# Minibinder variants against cytochrome c

The target is cytochrome c from Betaproteobacteria.

Target sequence: MNRYLTLPVLLAVLTSLSLPARADRYSVPKHAAFEEECGSCHLAYPPQMLDAHSWLHVMNGLAHHFGTDASLDDKRRVAITDFLAQNAGGRKTGVTADAAGRPLLRITETARFVKKHREVSAATFKRASIKSPANCAACHRQAAAGDYSEHSINIPK

Starting binder: MTNREFLDKAGFDPKFINQNMAYRRALREVEESGKSGEEYQKLLKEYEAFLEEWRKKVEAELAAA

In silico complex, binder last:
């Protein structure tokens, strides 16, 4: 009986080729300063959405944070920079610097973002209910919990 | 409406962004200066009133949609 159960091998091969379903979810460690400071206007974006090099440039440029002075005291800036760098995304997630080696200061310019949002028009992002492609929570209803899966999407009119 | 939901809607309006960051910076400066808690509490009240005014604005926009 056991010696002649080679037939189960064929069934196992087909099932072993199935990839596990993977939701677009981010596990972000708790960090009070990061949550308080980076979430005071927009959602505190998961650190995995930029690489460490890009985060360093964002944090060094807070005096000119997309037209706003978001400067922090040095203690909080260093602590948040270290947290971002430790939890940053990388090449495998499509969030590295561009081909010219320039840091990406905007999550919306990453290859991952552009690829994932090809079907969303510029006009859609400009809707009053959304205002910006950086307003993740306008469409990703569970973004605050790190859930960016398609299951949680609602694009407002 | 939760505070997170409020901020997600208001936080992409440049007028909100600039005023919000000005208040947060001013509060930090008062705190770091070692000035009395009275000055901090006065400024905090002003910031809370600003946030409440914007919350009402966002809620009115949602009710009109």
């Amino acid at each position: 009986m056991n010696r002649y159960l080679t037939l189960p091998v064929l069934l196992a091969v087909l099932t072993s080729l199935s990839l596990p379903a993977r939701a677009d979810r981010y596990s972000v460690p708790k960090h009070a300063a990061f949550e308080e400071e980076c979430g005071s206007c927009h959602l505190a974006y998961p650190p995995q959405m930029l690489d460490a090099h890009s985060w360093l440039h964002v944090m060094n440029g807070l005096a000119h944070h997309f037209g706003t002075d978001a400067s922090l005291d040095d203690k909080r800036r260093v602590a948040i920079t270290d947290f971002l760098a430790q939890n940053a995304g990388g090449r495998k997630t499509g969030v590295t610097a561009d081909a010219a080696g320039r840091p990406l200061l905007r999550i919306t310019e990453t290859a991952r973002f552009v690829k994932k949002h090809r079907e969303v028009s510029a006009a859609t992002f400009k809707r009053a209910s959304i205002k910006s492609p950086a307003n993740c929570a306008a469409c990703h209803r569970q973004a605050a919990a790190g859930d960016y899966s398609e299951h949680s999407i609602n694009i407002p009119k | 409406m939760t505070n997170r939901e409020f901020l997600d809607k208001a936080g992409f309006d440049p007028k909100f962004i600039n005023q919000n960051m000005a208040y947060r910076r001013a509060l930090r400066e008062v705190e770091e200066s070692g000035k009395s808690g009275e000055e901090y509490q006065k400024l905090l009240k002003e910031y809370e009133a600003f946030l409440e005014e914007w919350r009402k604005k966002v809620e009115a926009e949602l009710a009109a949609a």

All structures and binding outcomes here were predicted by computation, and none was measured experimentally.

## 1. M21A and S36D

Together, the binder swaps M21A and S36D were predicted to improve binding greatly. The starting design could not be placed reliably on the target, but this variant could. A21, in the binder's second helix, grazed target T68 and D69, while D36, in a loop, made no lasting contact. Removing methionine's bulk may have let the helix approach, though neither swap was tested alone. Both entered the running best.

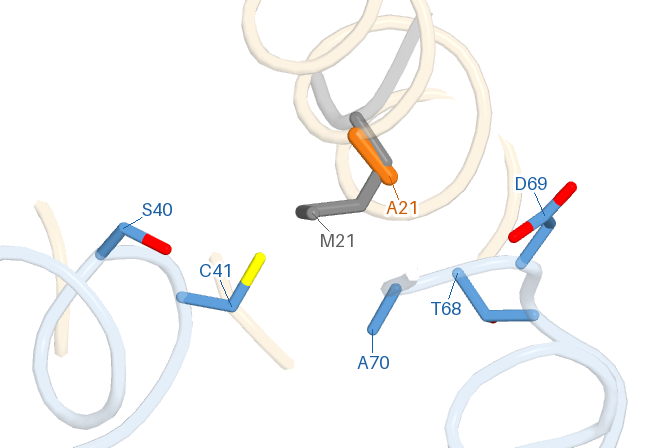
M21A near target T68 and D69, with the old side chain gray, the new one orange and target residues blue. These views use one predicted model apiece and draw its polar contacts as dashes; a bond that most other predictions lack is treated as absent in the text.

## 2. R25M

R25M ranked far worse than the running best. Binder R25, in the second helix, had rested against target D69, forming a salt bridge with it and a hydrogen bond to its backbone. A methionine side chain is long but can do neither, which may explain why the binding position became uncertain.

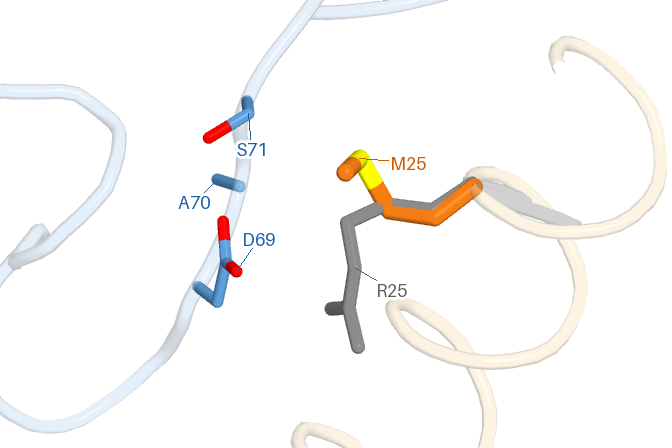
R25M overlaid on the earlier pose, beside target D69 and S71.

## 3. R25D

Binder swap R25D was predicted to impair binding severely. No dependable pose emerged. Aspartate put a negative charge where arginine had paired with target D69, probably adding repulsion to the loss of the salt bridge.

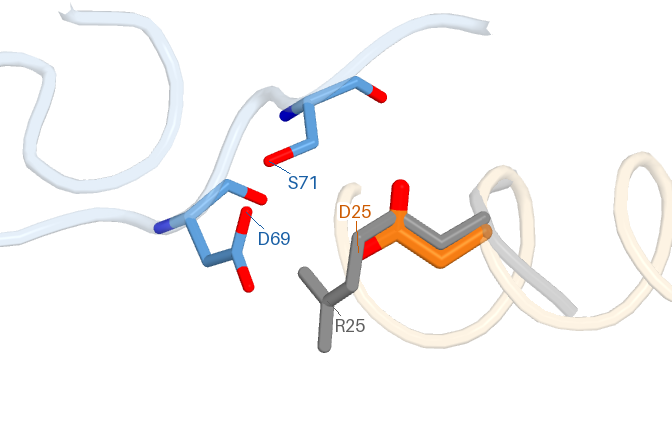
R25D overlaid on the earlier pose, near target D69 and S71.

## 4. A21T

With A21T, the binder ranked much worse. Its alanine had only brushed target T68 and D69, yet threonine left the complex poorly defined. Threonine branches close to the backbone and suits helices less well. Since the starting methionine also lacked a clear pose, this position may have little spare room.

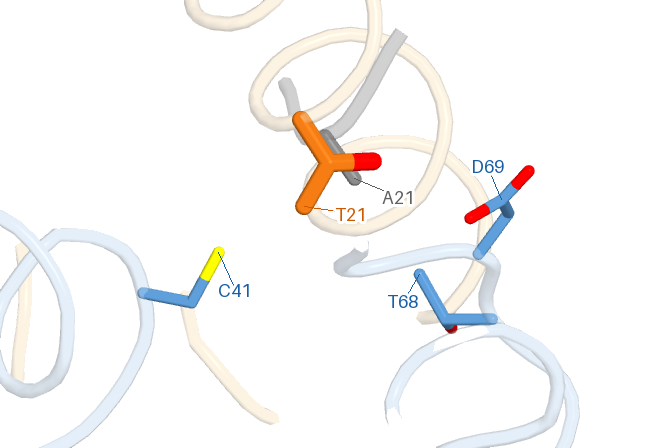
A21T beside target T68 and D69.

## 5. R24M

R24M sharply impaired predicted binding. Binder R24, in the second helix, had formed a salt bridge with target E37, hydrogen-bonded to the backbone of E36 and leaned on S40. Methionine gave no reliable placement, suggesting that length alone could not replace a charged hydrogen-bond donor.

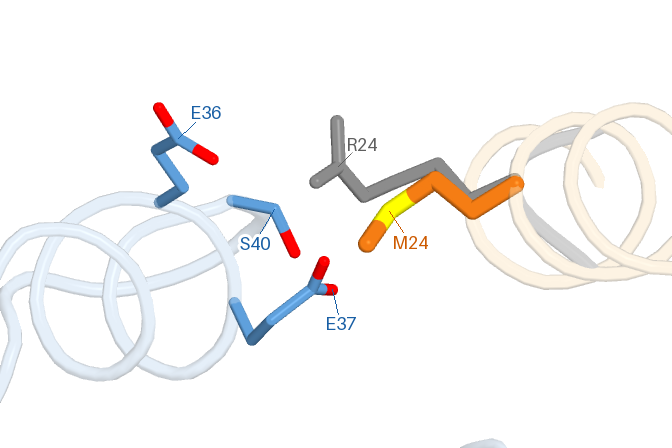
R24M overlaid on the earlier pose, near target E36, E37 and S40.

## 6. R24D

The R24D variant ranked far worse. Its placement was unresolved. The binder's short, acidic aspartate could not reproduce arginine's bonds to target E36 and E37, and would probably repel both glutamates.

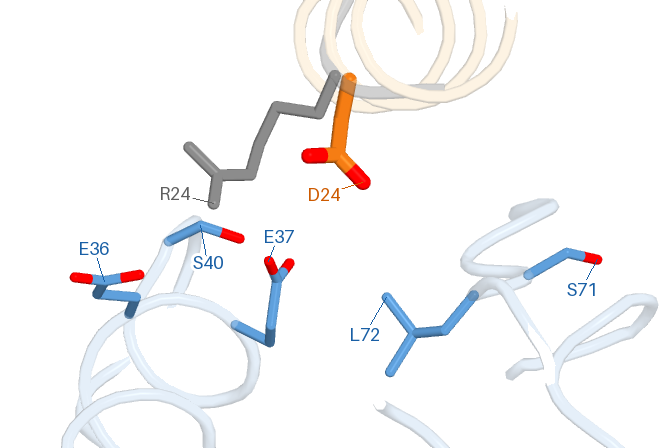
R24D overlaid on the earlier pose, near target E36, E37 and S40.

## 7. N20S

N20S was predicted to impair binding greatly. Binder N20, in the second helix, had hydrogen-bonded to the backbone of target S40 and lain against C41. Serine is also polar but may be too short to reach, and the variant had no convincing pose.

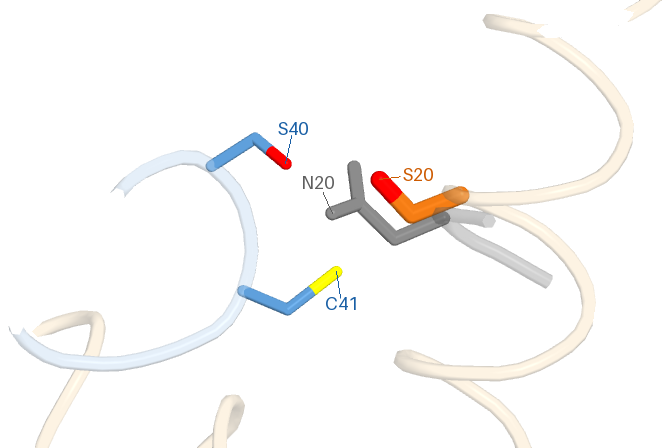
N20S beside target S40 and C41.

## 8. F12M and D13A

Pairing F12M with D13A made the binder rank much worse. In the loop after its first helix, F12 had nestled against target H42, K131, S132, A134 and N135, whereas D13 only skimmed K131. The pose became uncertain. Losing the broad aromatic ring seems the likelier cause, but the swaps were not separated.

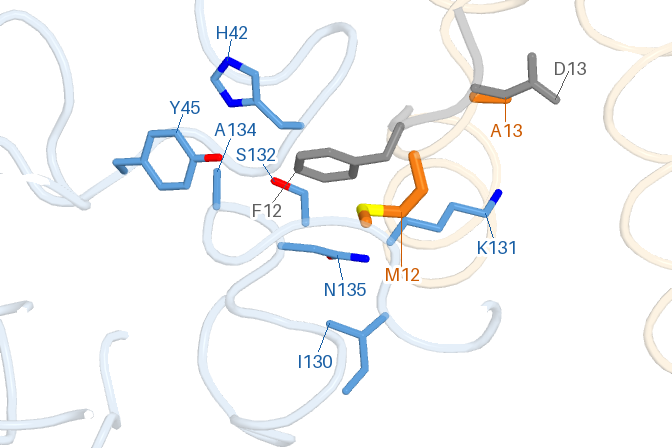
F12M and D13A overlaid on the earlier pose, near target H42, K131 and N135.

## 9. F12E

For F12E alone, predicted binding was heavily impaired. The binder lost its ring against target H42 and the stretch from K131 to N135, and could no longer be placed with confidence. Glutamate is costly to shield from water, so this patch probably prefers a large nonpolar face, despite the nearby lysine.

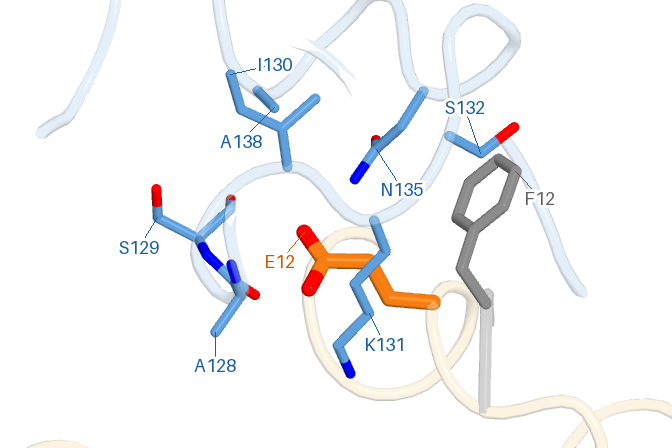
F12E overlaid on the earlier pose, near target K131, S132 and N135.

## 10. G11W

G11W ranked far below the running best. Binder G11, at the end of the first helix, had made glancing contact with target C41. Tryptophan yielded no trustworthy pose, perhaps because it crowded the interface or disfavored a backbone turn that glycine allows.

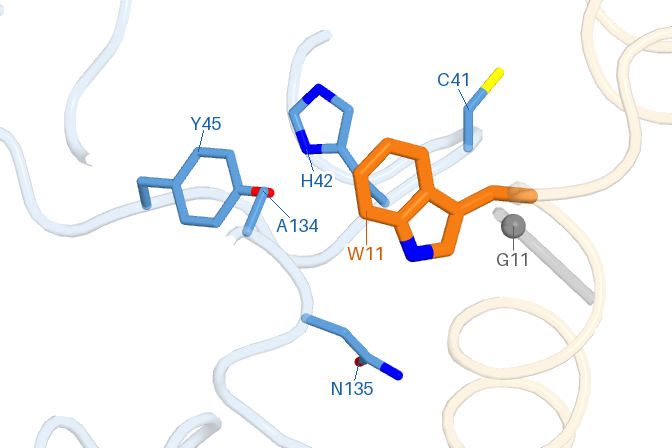
G11W near target C41 and H42.

## 11. R25A

Trimming the binder's side chain with R25A was predicted to impair binding badly. Alanine removed the bonds to target D69 without adding bulk or repulsion, and the pose again became unreliable. Together with methionine and aspartate, this pointed to the loss of arginine's own interactions as the common cause.

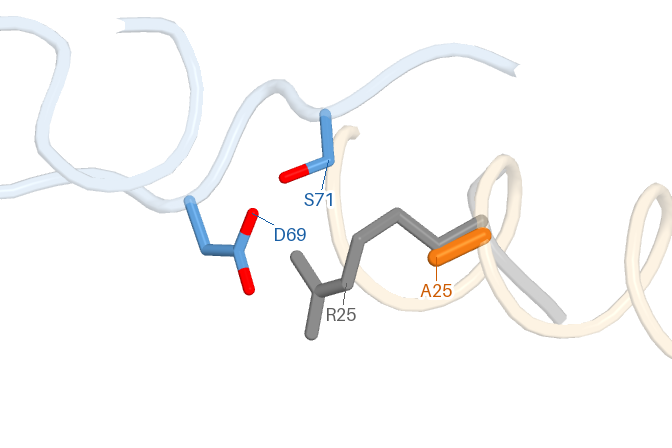
R25A overlaid on the earlier pose, near target D69 and S71.

## 12. E32T

E32T was predicted to improve binding. Binder E32, in the second helix, had sat against target D73, bringing negative charges together. Neutral, shorter threonine made no persistent target contact, so the gain plausibly came from relieving repulsion. The swap joined M21A and S36D in the running best.

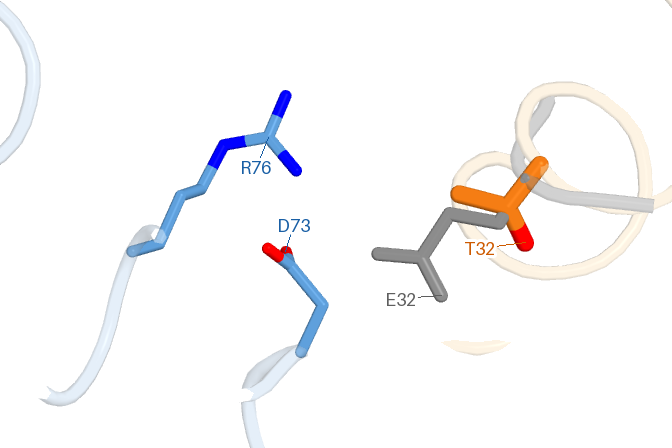
E32T near target D73 and R76.

## 13. I17G

The I17G variant ranked better. Binder I17, in the second helix, had pressed against target T68, while glycine only grazed T68 and C41. Elsewhere, binder R4 gained contact with target H42, and binder D8 met N135 and hydrogen-bonded to the backbone of L43. Binder L7, D8 and F12 lost their packing against target S40, A137 and K131, respectively. Removing bulk may have let the first helix settle more favorably. I17G was carried into the running best.

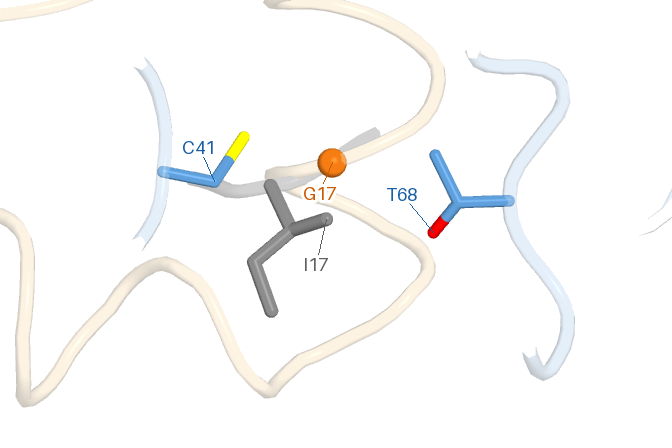
I17G beside target C41 and T68.

## 14. L7D and R25D

Combining L7D and R25D greatly impaired predicted binding. Binder L7, in the first helix, had lightly brushed target G39, S40 and C41. Binder R25 had bonded to the backbones of target D69 and S71 while keeping its salt bridge. No clear pose remained. R25D had already been damaging alone, so this said little about L7D.

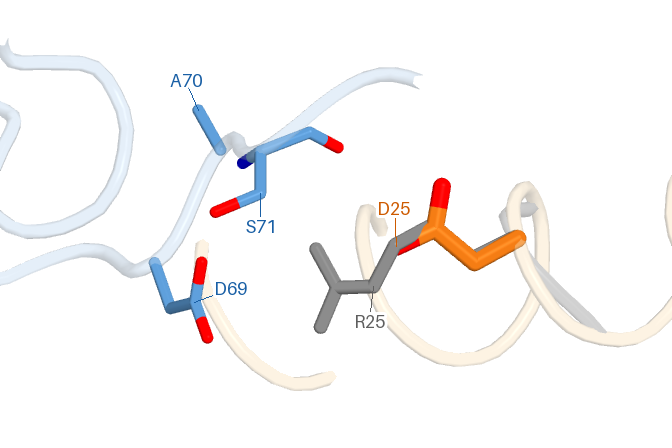
R25D overlaid on the earlier pose, near target D69 and S71.

## 15. R4K and R28N

The variant carrying R4K and R28N ranked much worse. Binder R4, in the first helix, had hydrogen-bonded to the backbones of target G39 and H42 and lain along H42 and L43. Lysine instead touched target A137 and bonded to its backbone. In the second helix, N28 replaced R28's salt bridge to target E37 with a hydrogen bond, staying against target R76 without the like-charge pairing.

The pose shifted, with binder D8 losing its hold on target L43 and N135, and binder K9 leaving S129. Either swap could have been responsible.

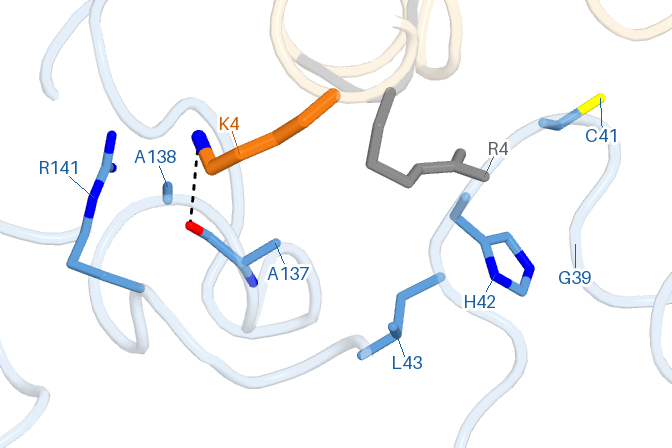
R4K near target G39, H42, L43 and A137.

## 16. F12P and A65N

F12P with A65N was predicted to impair binding severely. Binder F12 had covered target H42, S132, A134 and N135, while the binder's terminal A65 just reached target A128. The placement became doubtful. Proline lacks the aromatic face and constrains the loop, which fits the other F12 results, although A65N may have contributed.

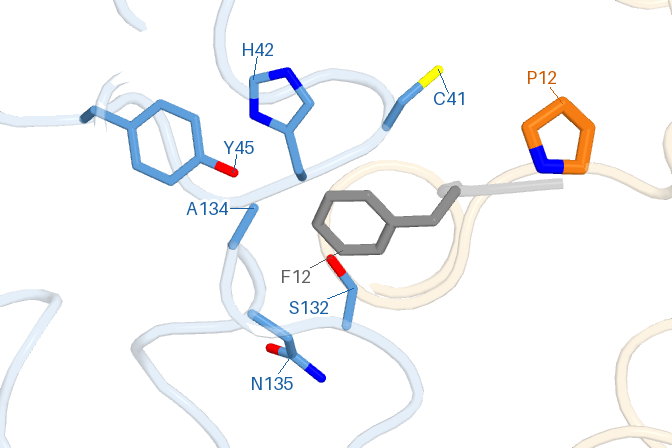
F12P overlaid on the earlier pose, near target H42, S132 and N135.

## 17. R4H

R4H ranked far worse. The binder's histidine still lay against target H42 and L43 but lost arginine's hydrogen bonds to the G39 and H42 backbones. Binder L7 and F16 gained contact with target C41, while binder K9 left S129 and K131, and binder F12 left H42. Like lysine, histidine failed to keep those bonds, suggesting that they need arginine's reach and branched donor group.

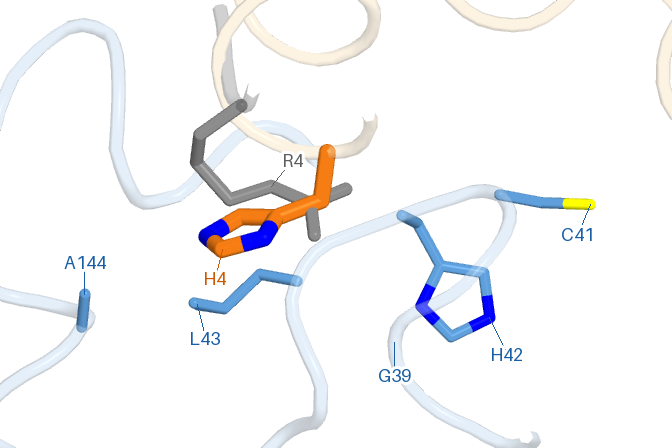
R4H beside target G39, H42 and L43.

## 18. L7M and F12E

With L7M and F12E together, predicted binding was greatly impaired. The binder altered its slight contact with target G39, S40 and C41, gave up the ring against H42 and N135, and had no settled pose. F12E had been harmful alone, so the effect of L7M remained unknown.

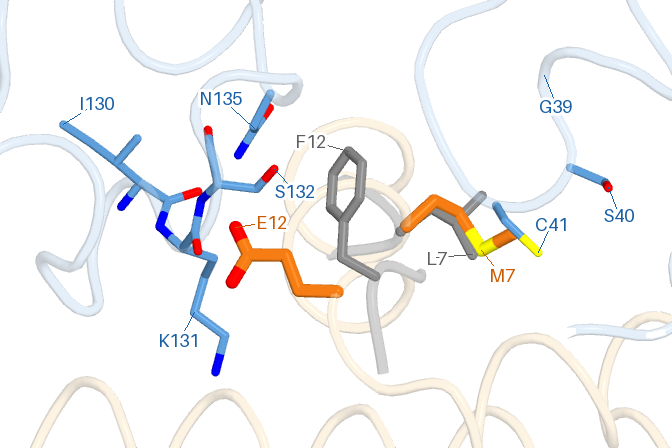
L7M and F12E overlaid on the earlier pose, near target S40, C41, S132 and N135.

## What the predictions favor

The best design overall was variant 13, carrying I17G, M21A, E32T and S36D. It ranked far better than the start and had a confidently predicted interface.

Final binder: MTNREFLDKAGFDPKFGNQNAAYRRALREVETSGKDGEEYQKLLKEYEAFLEEWRKKVEAELAAA

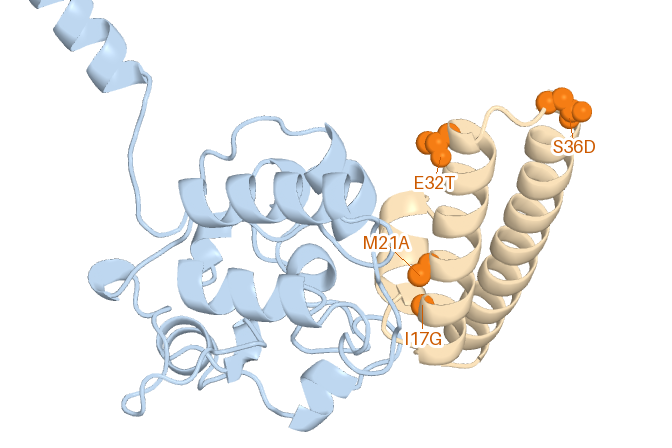
The final complex, with the target pale blue, the binder pale orange and the changed side chains as orange spheres.

The predictions favor arginines that meet the target's acidic side chains and exposed backbone: binder R24 at target E36 and E37, binder R25 at D69 and S71, and binder R4 at G39 and H42. They also favor an aromatic ring at binder position 12, against target H42 and N135, and asparagine at position 20, reaching the S40 backbone.

Other modelled contacts were not tested individually. Binder D8 bonded to target L43 and N135, and binder N18 to the G67 and D69 backbones. Binder E5, R28 and E61 formed salt bridges with target R141, E37 and K131, respectively, while binder K9 and L62 rested near target A128 to K131.

Finally, the predictions favor small residues at binder positions 11, 17 and 21, and a neutral one at 32, facing target D73. They argue against adding bulk near target C41 and T68, placing acids opposite its acidic residues, or giving up the binder's anchoring arginines and F12 ring.